Scientist: The target is a bacterial heme oxygenase: MSQADQSTMVVAMSRFVVANGMGEQVRAAFLDRPHFVDQARGFVRMEVLIPHDQPAEFWLMTWWTDEDSFRTWHRGHTFRDSHAGIPRGLKLDPKQTSLRMFNQLCR

The starting binder is a nanobody: EVQLVESGGGLVQAGGSLRLFCAASGFSVSNHAMAWLRQAPGKRREWVALITYKGRTYYAKSVKDRFTISRDNAKNTVSLQMNSLKPEDTAIYFCAKLDLYNPPDFLSWGQGTQVTVSS

The predicted pose of the binder on its target:
Amino acid sequence: MSQADQSTMVVAMSRFVVANGMGEQVRAAFLDRPHFVDQARGFVRMEVLIPHDQPAEFWLMTWWTDEDSFRTWHRGHTFRDSHAGIPRGLKLDPKQTSLRMFNQLCR
Amino acid sequence: EVQLVESGGGLVQAGGSLRLFCAASGFSVSNHAMAWLRQAPGKRREWVALITYKGRTYYAKSVKDRFTISRDNAKNTVSLQMNSLKPEDTAIYFCAKLDLYNPPDFLSWGQGTQVTVSS
Repeated sequence: MSQADQSTMVVAMSRFVVANGMGEQVRAAFLDRPHFVDQARGFVRMEVLIPHDQPAEFWLMTWWTDEDSFRTWHRGHTFRDSHAGIPRGLKLDPKQTSLRMFNQLCR
Repeated sequence: EVQLVESGGGLVQAGGSLRLFCAASGFSVSNHAMAWLRQAPGKRREWVALITYKGRTYYAKSVKDRFTISRDNAKNTVSLQMNSLKPEDTAIYFCAKLDLYNPPDFLSWGQGTQVTVSS
């Protein structure tokens, strides 16, 4: 039972780069974000990181008690609403957009 | 289904005013950061105004003190009051919902409304 503590935690990292000069606006939106994810099953915490030398690059880090909890939440947020025939707005650069999963090895 | 429908555009003389409206459905405007963007012919799409979840507002330098973004939670709408319009403000204006947790679909927006400012 003790092996199921923090060493089994899962981390998800979404990395993206904001285009069209909206980097500061996205920062402001994150600072004022609703904390709705805090209510998701298995959610532990969220941290948003910005590289020192890339002011429009964001690393959205979330900690979960297990991967299934993350996948359940992630499916609910990546389900594309109907946008048929509607042009997409500020597109993130897909070459600079990624999602990576980690097992937390230690603290 | 998320939908955003912009309206209120038109032809206006330089120095005039317009108010744009954005009707949202499929989500509550009160739960998201909302923005206005614009695109002039031959130019890249640029942000214009942002209202955050907590209601703080931000503006591009080119429109600061002339444009005001606001939100009406009861009508589920976002609006953009545009004063002292210049020919450079001529563009299609888009209302956008920011989905901070879904990077591939970071912005959702409508079909836009044309604003034309004549000199």

Where do they meet?

Colleague: The binder's CDR2 sits against a helix carrying target Ala28 and Asp32. CDR3 reaches among target Phe16, Phe30 and Trp73 and runs along the target loop from Arg88 to Leu92. Numbering is sequential along each chain, not an antibody scheme. All structures and binding outcomes here are computational estimates, not measurements.

Scientist: Binder Lys54 rests against target Asp32. Is Lys54→Asp favourable or unfavourable for binding?

Colleague: Strongly unfavourable, by prediction. No reliable binding arrangement emerges, plausibly because an attraction to target Asp32 becomes repulsion.

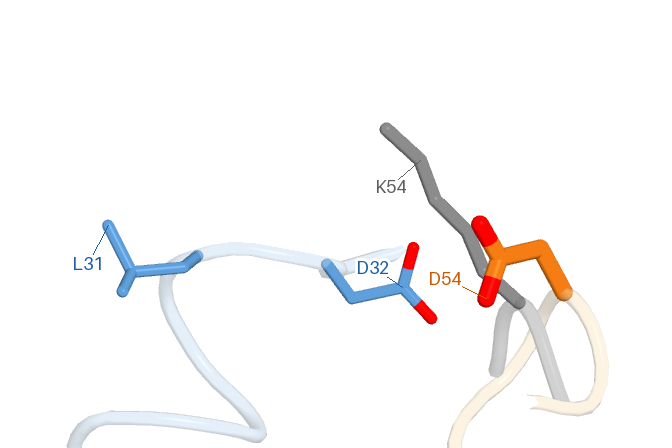
Lys54→Asp near target Leu31 and Asp32, with the old side chain gray, the new one orange and target residues blue. These views use one predicted model apiece and draw its polar contacts as dashes; the text follows the consensus of the predictions, so the two can differ.

Scientist: In CDR3, Leu107 touches target Leu90. Is Leu107→Val harmful or helpful?

Colleague: Neither, apparently; predicted binding is about the same. The shorter valine finds no lasting contact, while binder Arg45 picks up target Pro87. The parent sequence keeps leucine.

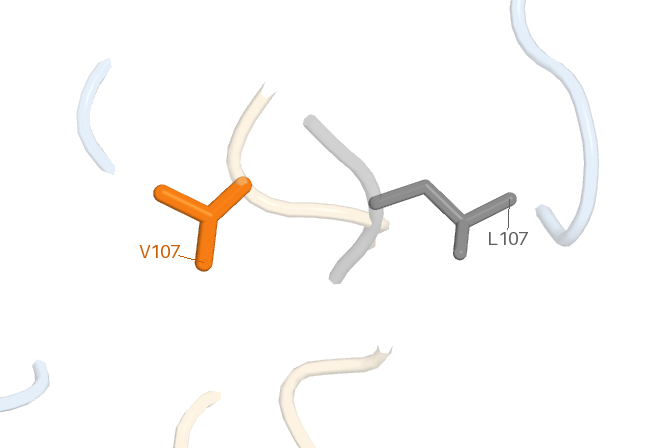
Leu107→Val, with the old binder laid onto the new pose and no target residue near enough to draw.

Scientist: Binder Tyr53 touches target Asp32, Arg33 and Pro34. Binder Tyr101 hydrogen-bonds to the last two and meets target Met46, Trp73 and His77. Would Tyr53→Asn/Tyr101→Asn compromise or tighten the hold?

Colleague: It is predicted to compromise it. Both asparagines make hydrogen bonds, but position 101 no longer packs against target Met46, Trp73 and His77. Lost aromatic surface may be the cost, though neither mutation can be blamed alone.

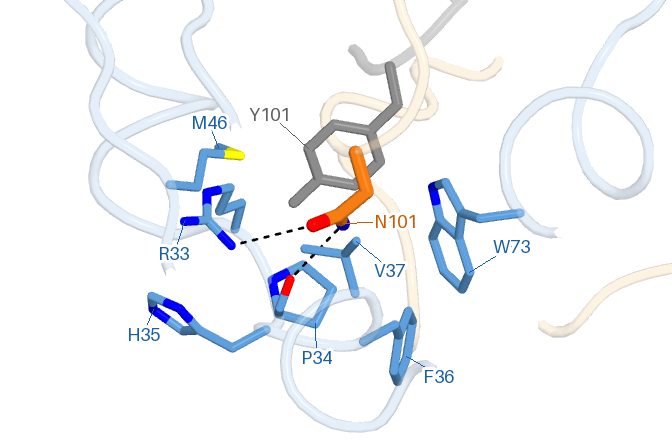
Tyr101→Asn among target Arg33, Pro34, Val37, Met46 and Trp73.

Scientist: CDR3's Leu100 lies against target Ala29 and Phe30. Leu100→Arg: keep or toss?

Colleague: Toss; predicted binding worsens greatly. The mutant cannot be placed with confidence. A long, charged side chain probably suits this nonpolar patch poorly.

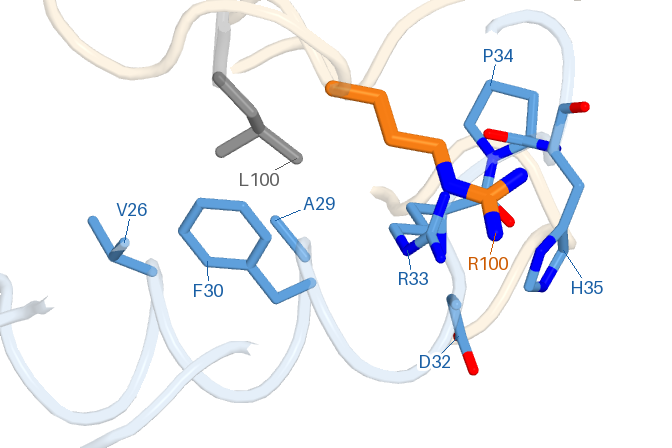
Leu100→Arg laid onto the earlier pose, near target Val26, Ala29, Phe30 and Arg33.

Scientist: Binder Pro104 grazes target Leu92, and binder Asp105 forms a salt bridge with target Arg88. Is Pro104→Gly/Asp105→Glu good or bad news?

Colleague: Good news: predicted binding rises, and both mutations enter the parent sequence. The salt bridge goes, and both new residues only brush the target loop. However, binder Pro103 gains a backbone hydrogen bond with target Leu92, binder Tyr53 reaches target Phe36, and binder Tyr101 trades target His77 for Leu60. Glycine's flexibility may let CDR3 settle better, but the two effects aren't separated.

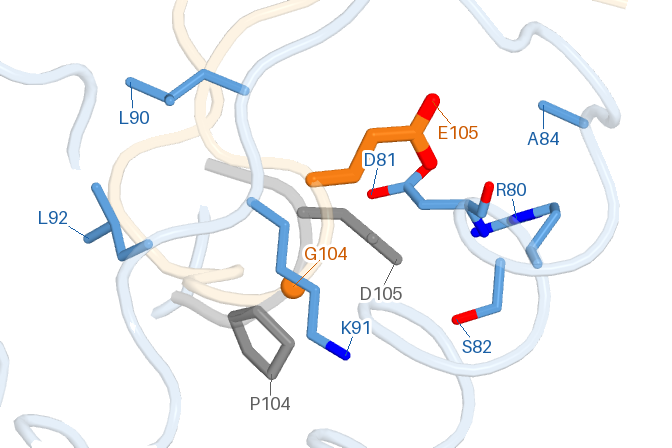
Pro104→Gly/Asp105→Glu near target Arg80, Asp81, Ser82, Leu90 and Leu92.

Scientist: Besides that backbone bond, binder Pro103 contacts target Phe16 and Leu92. Does Pro103→Tyr bind better or worse than the parent sequence?

Colleague: Worse, as modelled. Tyrosine touches target Phe16 and Thr97, but backbone bonds to target Leu92 and Leu90 disappear. Proline's constrained ring may hold CDR3 in shape for that pairing.

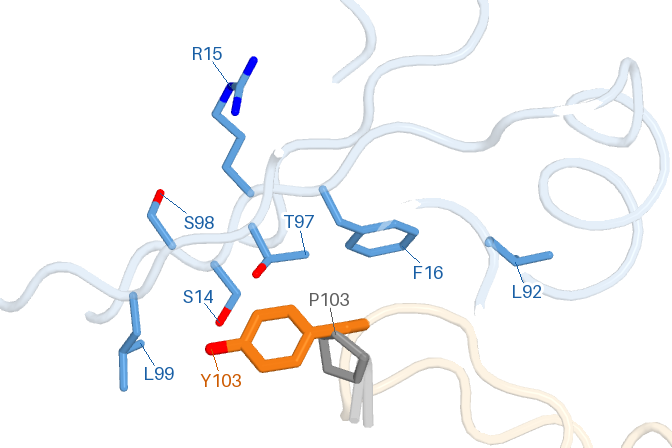
Pro103→Tyr near target Phe16, Leu92 and Thr97.

Scientist: CDR2's Tyr58 leans on target Ala28. Is Tyr58→Val favourable or unfavourable?

Colleague: Favourable in the prediction, so valine joins the parent sequence. It only skims target Gln25 and Ala28, and the contacts don't explain the gain.

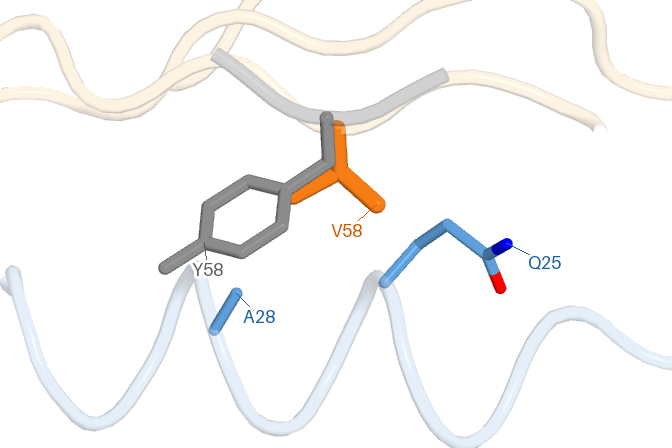
Tyr58→Val beside target Gln25 and Ala28.

Scientist: Binder Tyr53 now covers target Pro34 and Phe36, while binder Leu100 still meets target Ala29 and Phe30. Is Tyr53→His/Leu100→Val harmful or helpful?

Colleague: Very harmful, the prediction suggests, with no trustworthy pose. Both side chains shrink, so lost nonpolar packing is plausible, but either could be responsible.

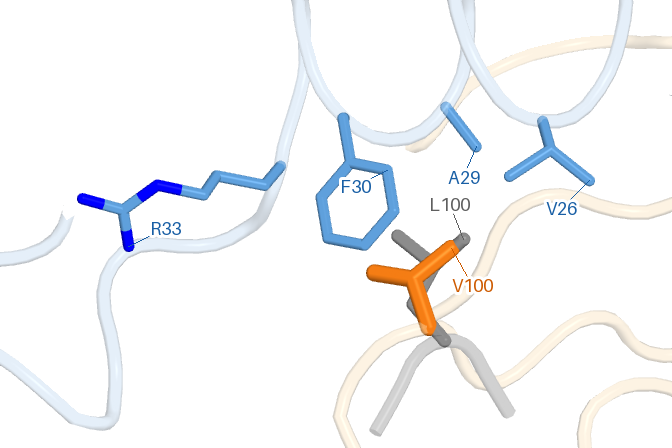
Leu100→Val near target Val26, Ala29, Phe30 and Arg33.

Scientist: Binder Gly104 brushes target Leu90 and Lys91. Binder Phe106 nestles among target Phe16, Val18, Val26 and Leu92. What would Gly104→Ser/Phe106→Leu do to the hold?

Colleague: It is expected to loosen it severely. Leucine makes only glancing contacts, and the backbone bond to target Leu92 goes, although a salt bridge to target Arg88 returns. Leucine may underfill the hydrophobic cluster, serine may restrict the loop, or both.

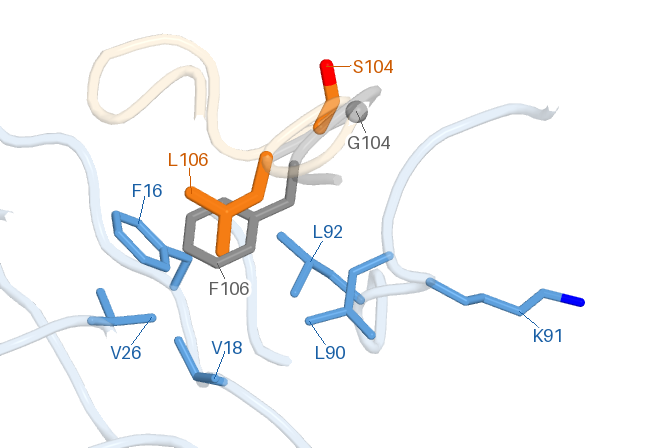
Gly104→Ser/Phe106→Leu among target Phe16, Val18, Val26, Leu90 and Leu92.

Scientist: CDR1's Asn31 touches target Phe36. Asn31→Ile: keep or toss?

Colleague: Toss; computed binding falls sharply. Isoleucine touches the same ring, so the contacts leave this unexplained.

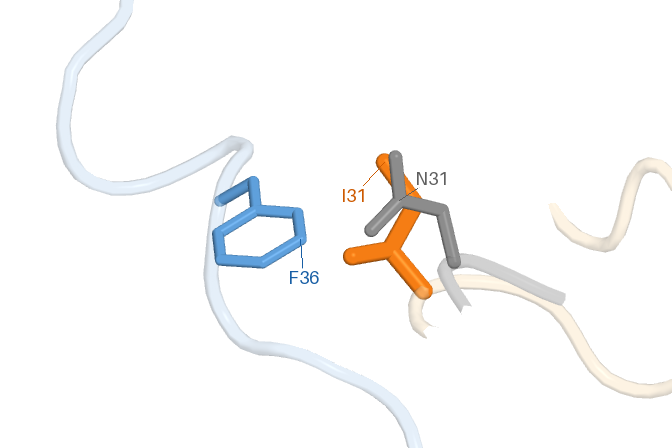
Asn31→Ile beside target Phe36.

Scientist: Back to binder Tyr53, over target Pro34 and Phe36. What's the news on Tyr53→Leu?

Colleague: Bad: predicted binding suffers. Leucine keeps target Pro34 but loses Phe36, while binder Tyr101 gains contacts with target Pro34 and Val37. Tyrosine's broad ring probably spans this patch better.

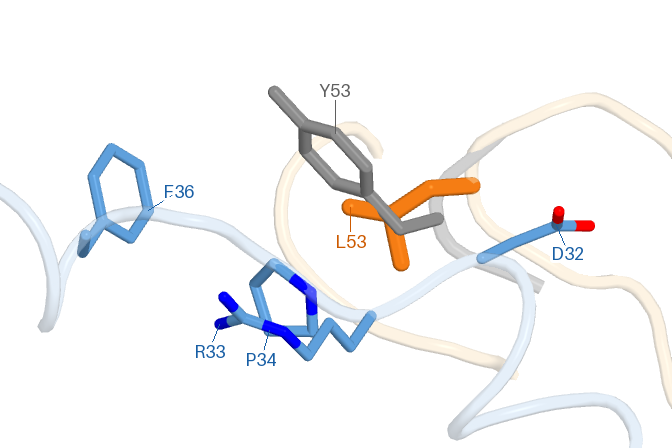
Tyr53→Leu near target Asp32, Arg33, Pro34 and Phe36.

Scientist: CDR3's Asp99 hardly reaches target His77. Is the binder better or worse after Asp99→Glu?

Colleague: Far worse, by prediction. Glutamate meets target Phe79, but the backbone bonds to target Leu90 and Leu92 are lost. Accommodating the longer acid may pull CDR3 out of alignment.

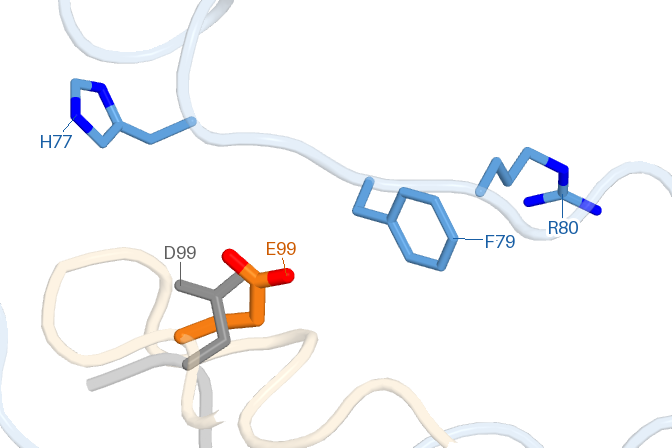
Asp99→Glu near target His77, Phe79 and Arg80.

Scientist: Binder Asn102 sits against target Thr78. Is Asn102→Thr favourable or unfavourable?

Colleague: Strongly unfavourable, as computed. That contact survives, but the binder shifts, its Tyr101 leaving target Leu60 and its Pro103 leaving target Leu92. Threonine branches near the backbone, which may distort this turn.

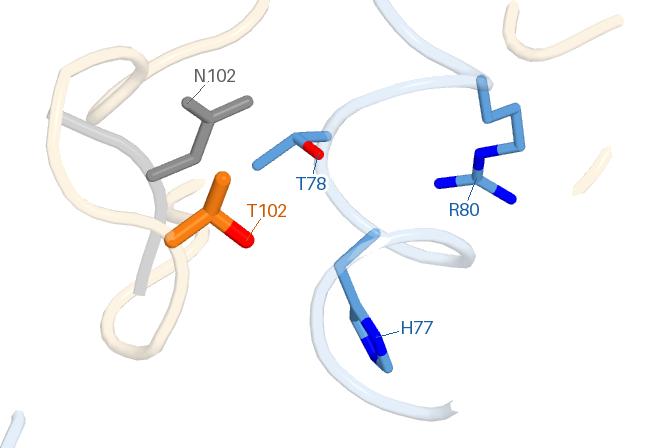
Asn102→Thr near target His77, Thr78 and Arg80.

Scientist: CDR2's Thr52 touches target Ala28 and hydrogen-bonds to target Asp32. Is Thr52→Val harmful or helpful?

Colleague: Harmful, according to the prediction. Valine has a similar shape and even adds contact with target Ala29, but lacks the hydroxyl. The missing hydrogen bond is the likely cost.

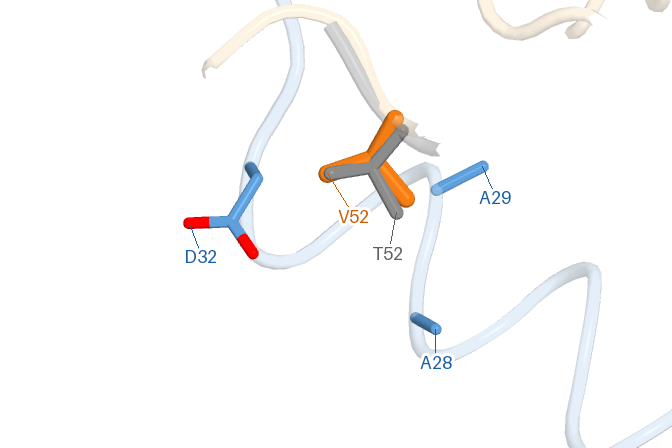
Thr52→Val beside target Ala28, Ala29 and Asp32.

Scientist: Binder Arg56 makes a salt bridge with that same aspartate. Would Arg56→Leu tighten or compromise the hold?

Colleague: The modelled hold is badly compromised. Leucine scarcely reaches target Asp32, and binder Asp99 ends up near the like-charged target Asp81. Losing the salt bridge probably matters most.

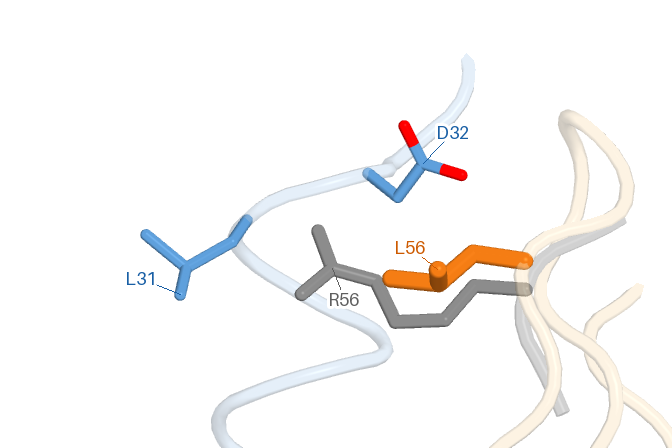
Arg56→Leu near target Leu31 and Asp32.

Scientist: Return to binder Asp99, with its faint touch on target His77. Asp99→Asn: keep or toss?

Colleague: Keep; predicted binding improves, and the parent sequence takes it. Asparagine hydrogen-bonds to target Asp81, which also gains a salt bridge with binder Lys97 and contact with binder Val2. Removing the negative charge without adding length probably lets that aspartate approach.

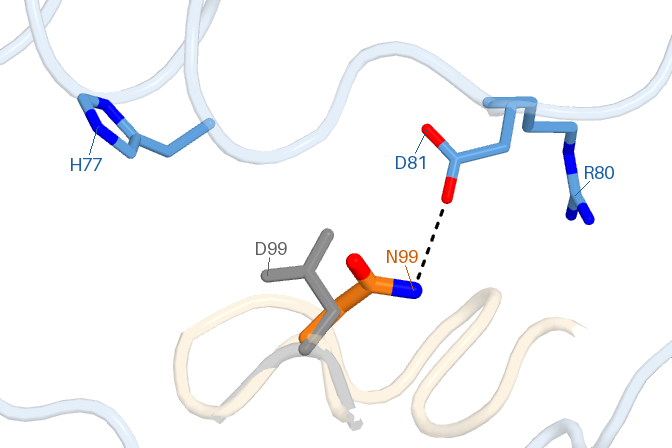
Asp99→Asn near target His77, Arg80 and Asp81.

Scientist: Binder Leu100 contacts target Ala29 and Phe30, and binder Gly104 skims target Arg80, Leu90 and Lys91. Is Leu100→Trp/Gly104→Trp good or bad news?

Colleague: Very bad news for predicted binding. Binder Trp100 adds target Arg33 and Pro34, and binder Trp104 lies on target Lys91 and Pro94, but the new interactions with target Asp81 vanish. One or both bulky rings may displace CDR3.

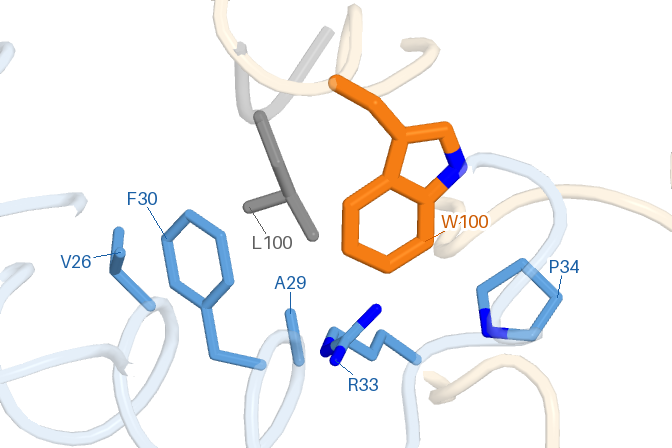
Leu100→Trp among target Ala29, Phe30, Arg33 and Pro34.

Scientist: Binder Asn102 still touches target Thr78. How does Asn102→Phe compare with the parent sequence?

Colleague: It is predicted to bind worse. Phenylalanine keeps that contact, but binder Val2 and Asn99 lose target Asp81, and binder Glu105 leaves target Arg80. As with threonine, the losses lie elsewhere, suggesting that asparagine supports the loop's shape.

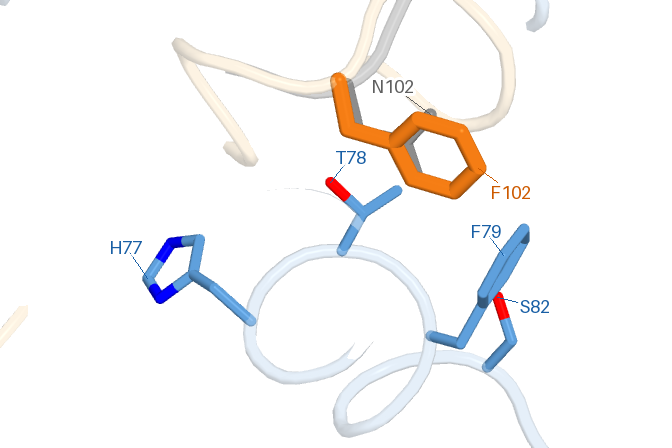
Asn102→Phe near target His77, Thr78, Phe79 and Ser82.

Scientist: Binder Pro103 now fits against target Phe16, Leu92 and Thr97. Is Pro103→Ala favourable or unfavourable?

Colleague: Unfavourable, as modelled. Alanine loses both the packing and the backbone bond with target Leu92, and binder Glu105 loses its hydrogen bonds to target Ser82. Small and large replacements both let go of target Leu92, which points to proline's geometry.

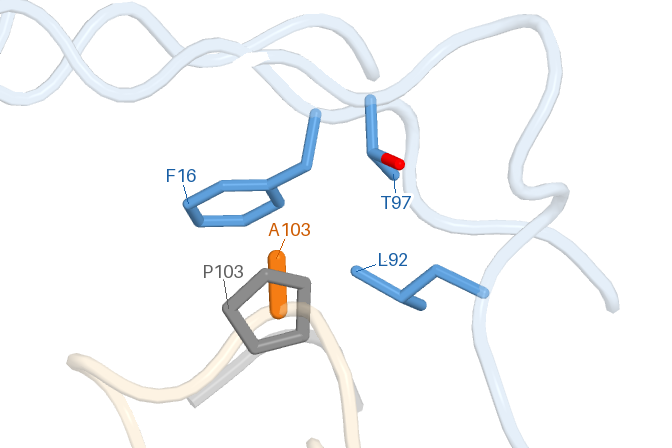
Pro103→Ala near target Phe16, Leu92 and Thr97.

Scientist: Which design comes out best overall?

Colleague: The one carrying Tyr58→Val/Asp99→Asn/Pro104→Gly/Asp105→Glu, predicted to bind far better than the start: EVQLVESGGGLVQAGGSLRLFCAASGFSVSNHAMAWLRQAPGKRREWVALITYKGRTVYAKSVKDRFTISRDNAKNTVSLQMNSLKPEDTAIYFCAKLNLYNPGEFLSWGQGTQVTVSS

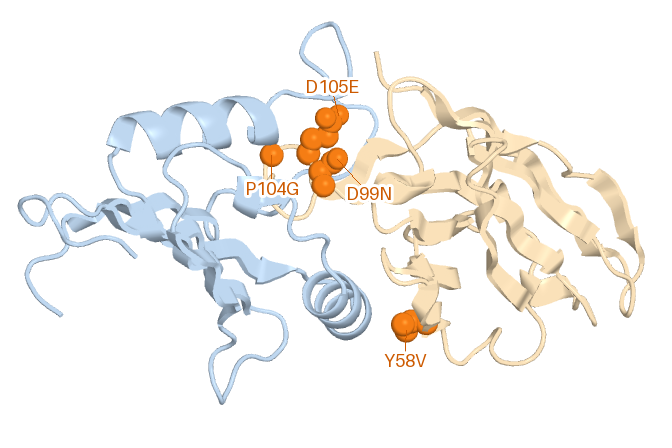
The final complex, with the target pale blue, the binder pale orange and side chains that differ from the start as orange spheres.

Scientist: So what does this target want from a binder?

Colleague: Around target Asp32, the predictions favour positive charge from binder Lys54 and Arg56 and a hydroxyl from Thr52. Near target Asp81, they favour neutral Asn99 alongside the binder's Lys97. The nonpolar patches appear to suit binder Tyr53, Leu100, Tyr101 and Phe106, although the evidence for the last two comes only from double mutants.

They also favour a CDR3 whose backbone pairs with target Leu90 and Leu92, with binder Asn102 and Pro103 retained and Gly104 and Glu105 taken together. Elsewhere on the binder, they prefer asparagine at 31 and valine at 58. They argue against acids at binder positions 54 and 99, arginine at 100, and trading a polar partner of target Asp32 for a hydrophobic side chain.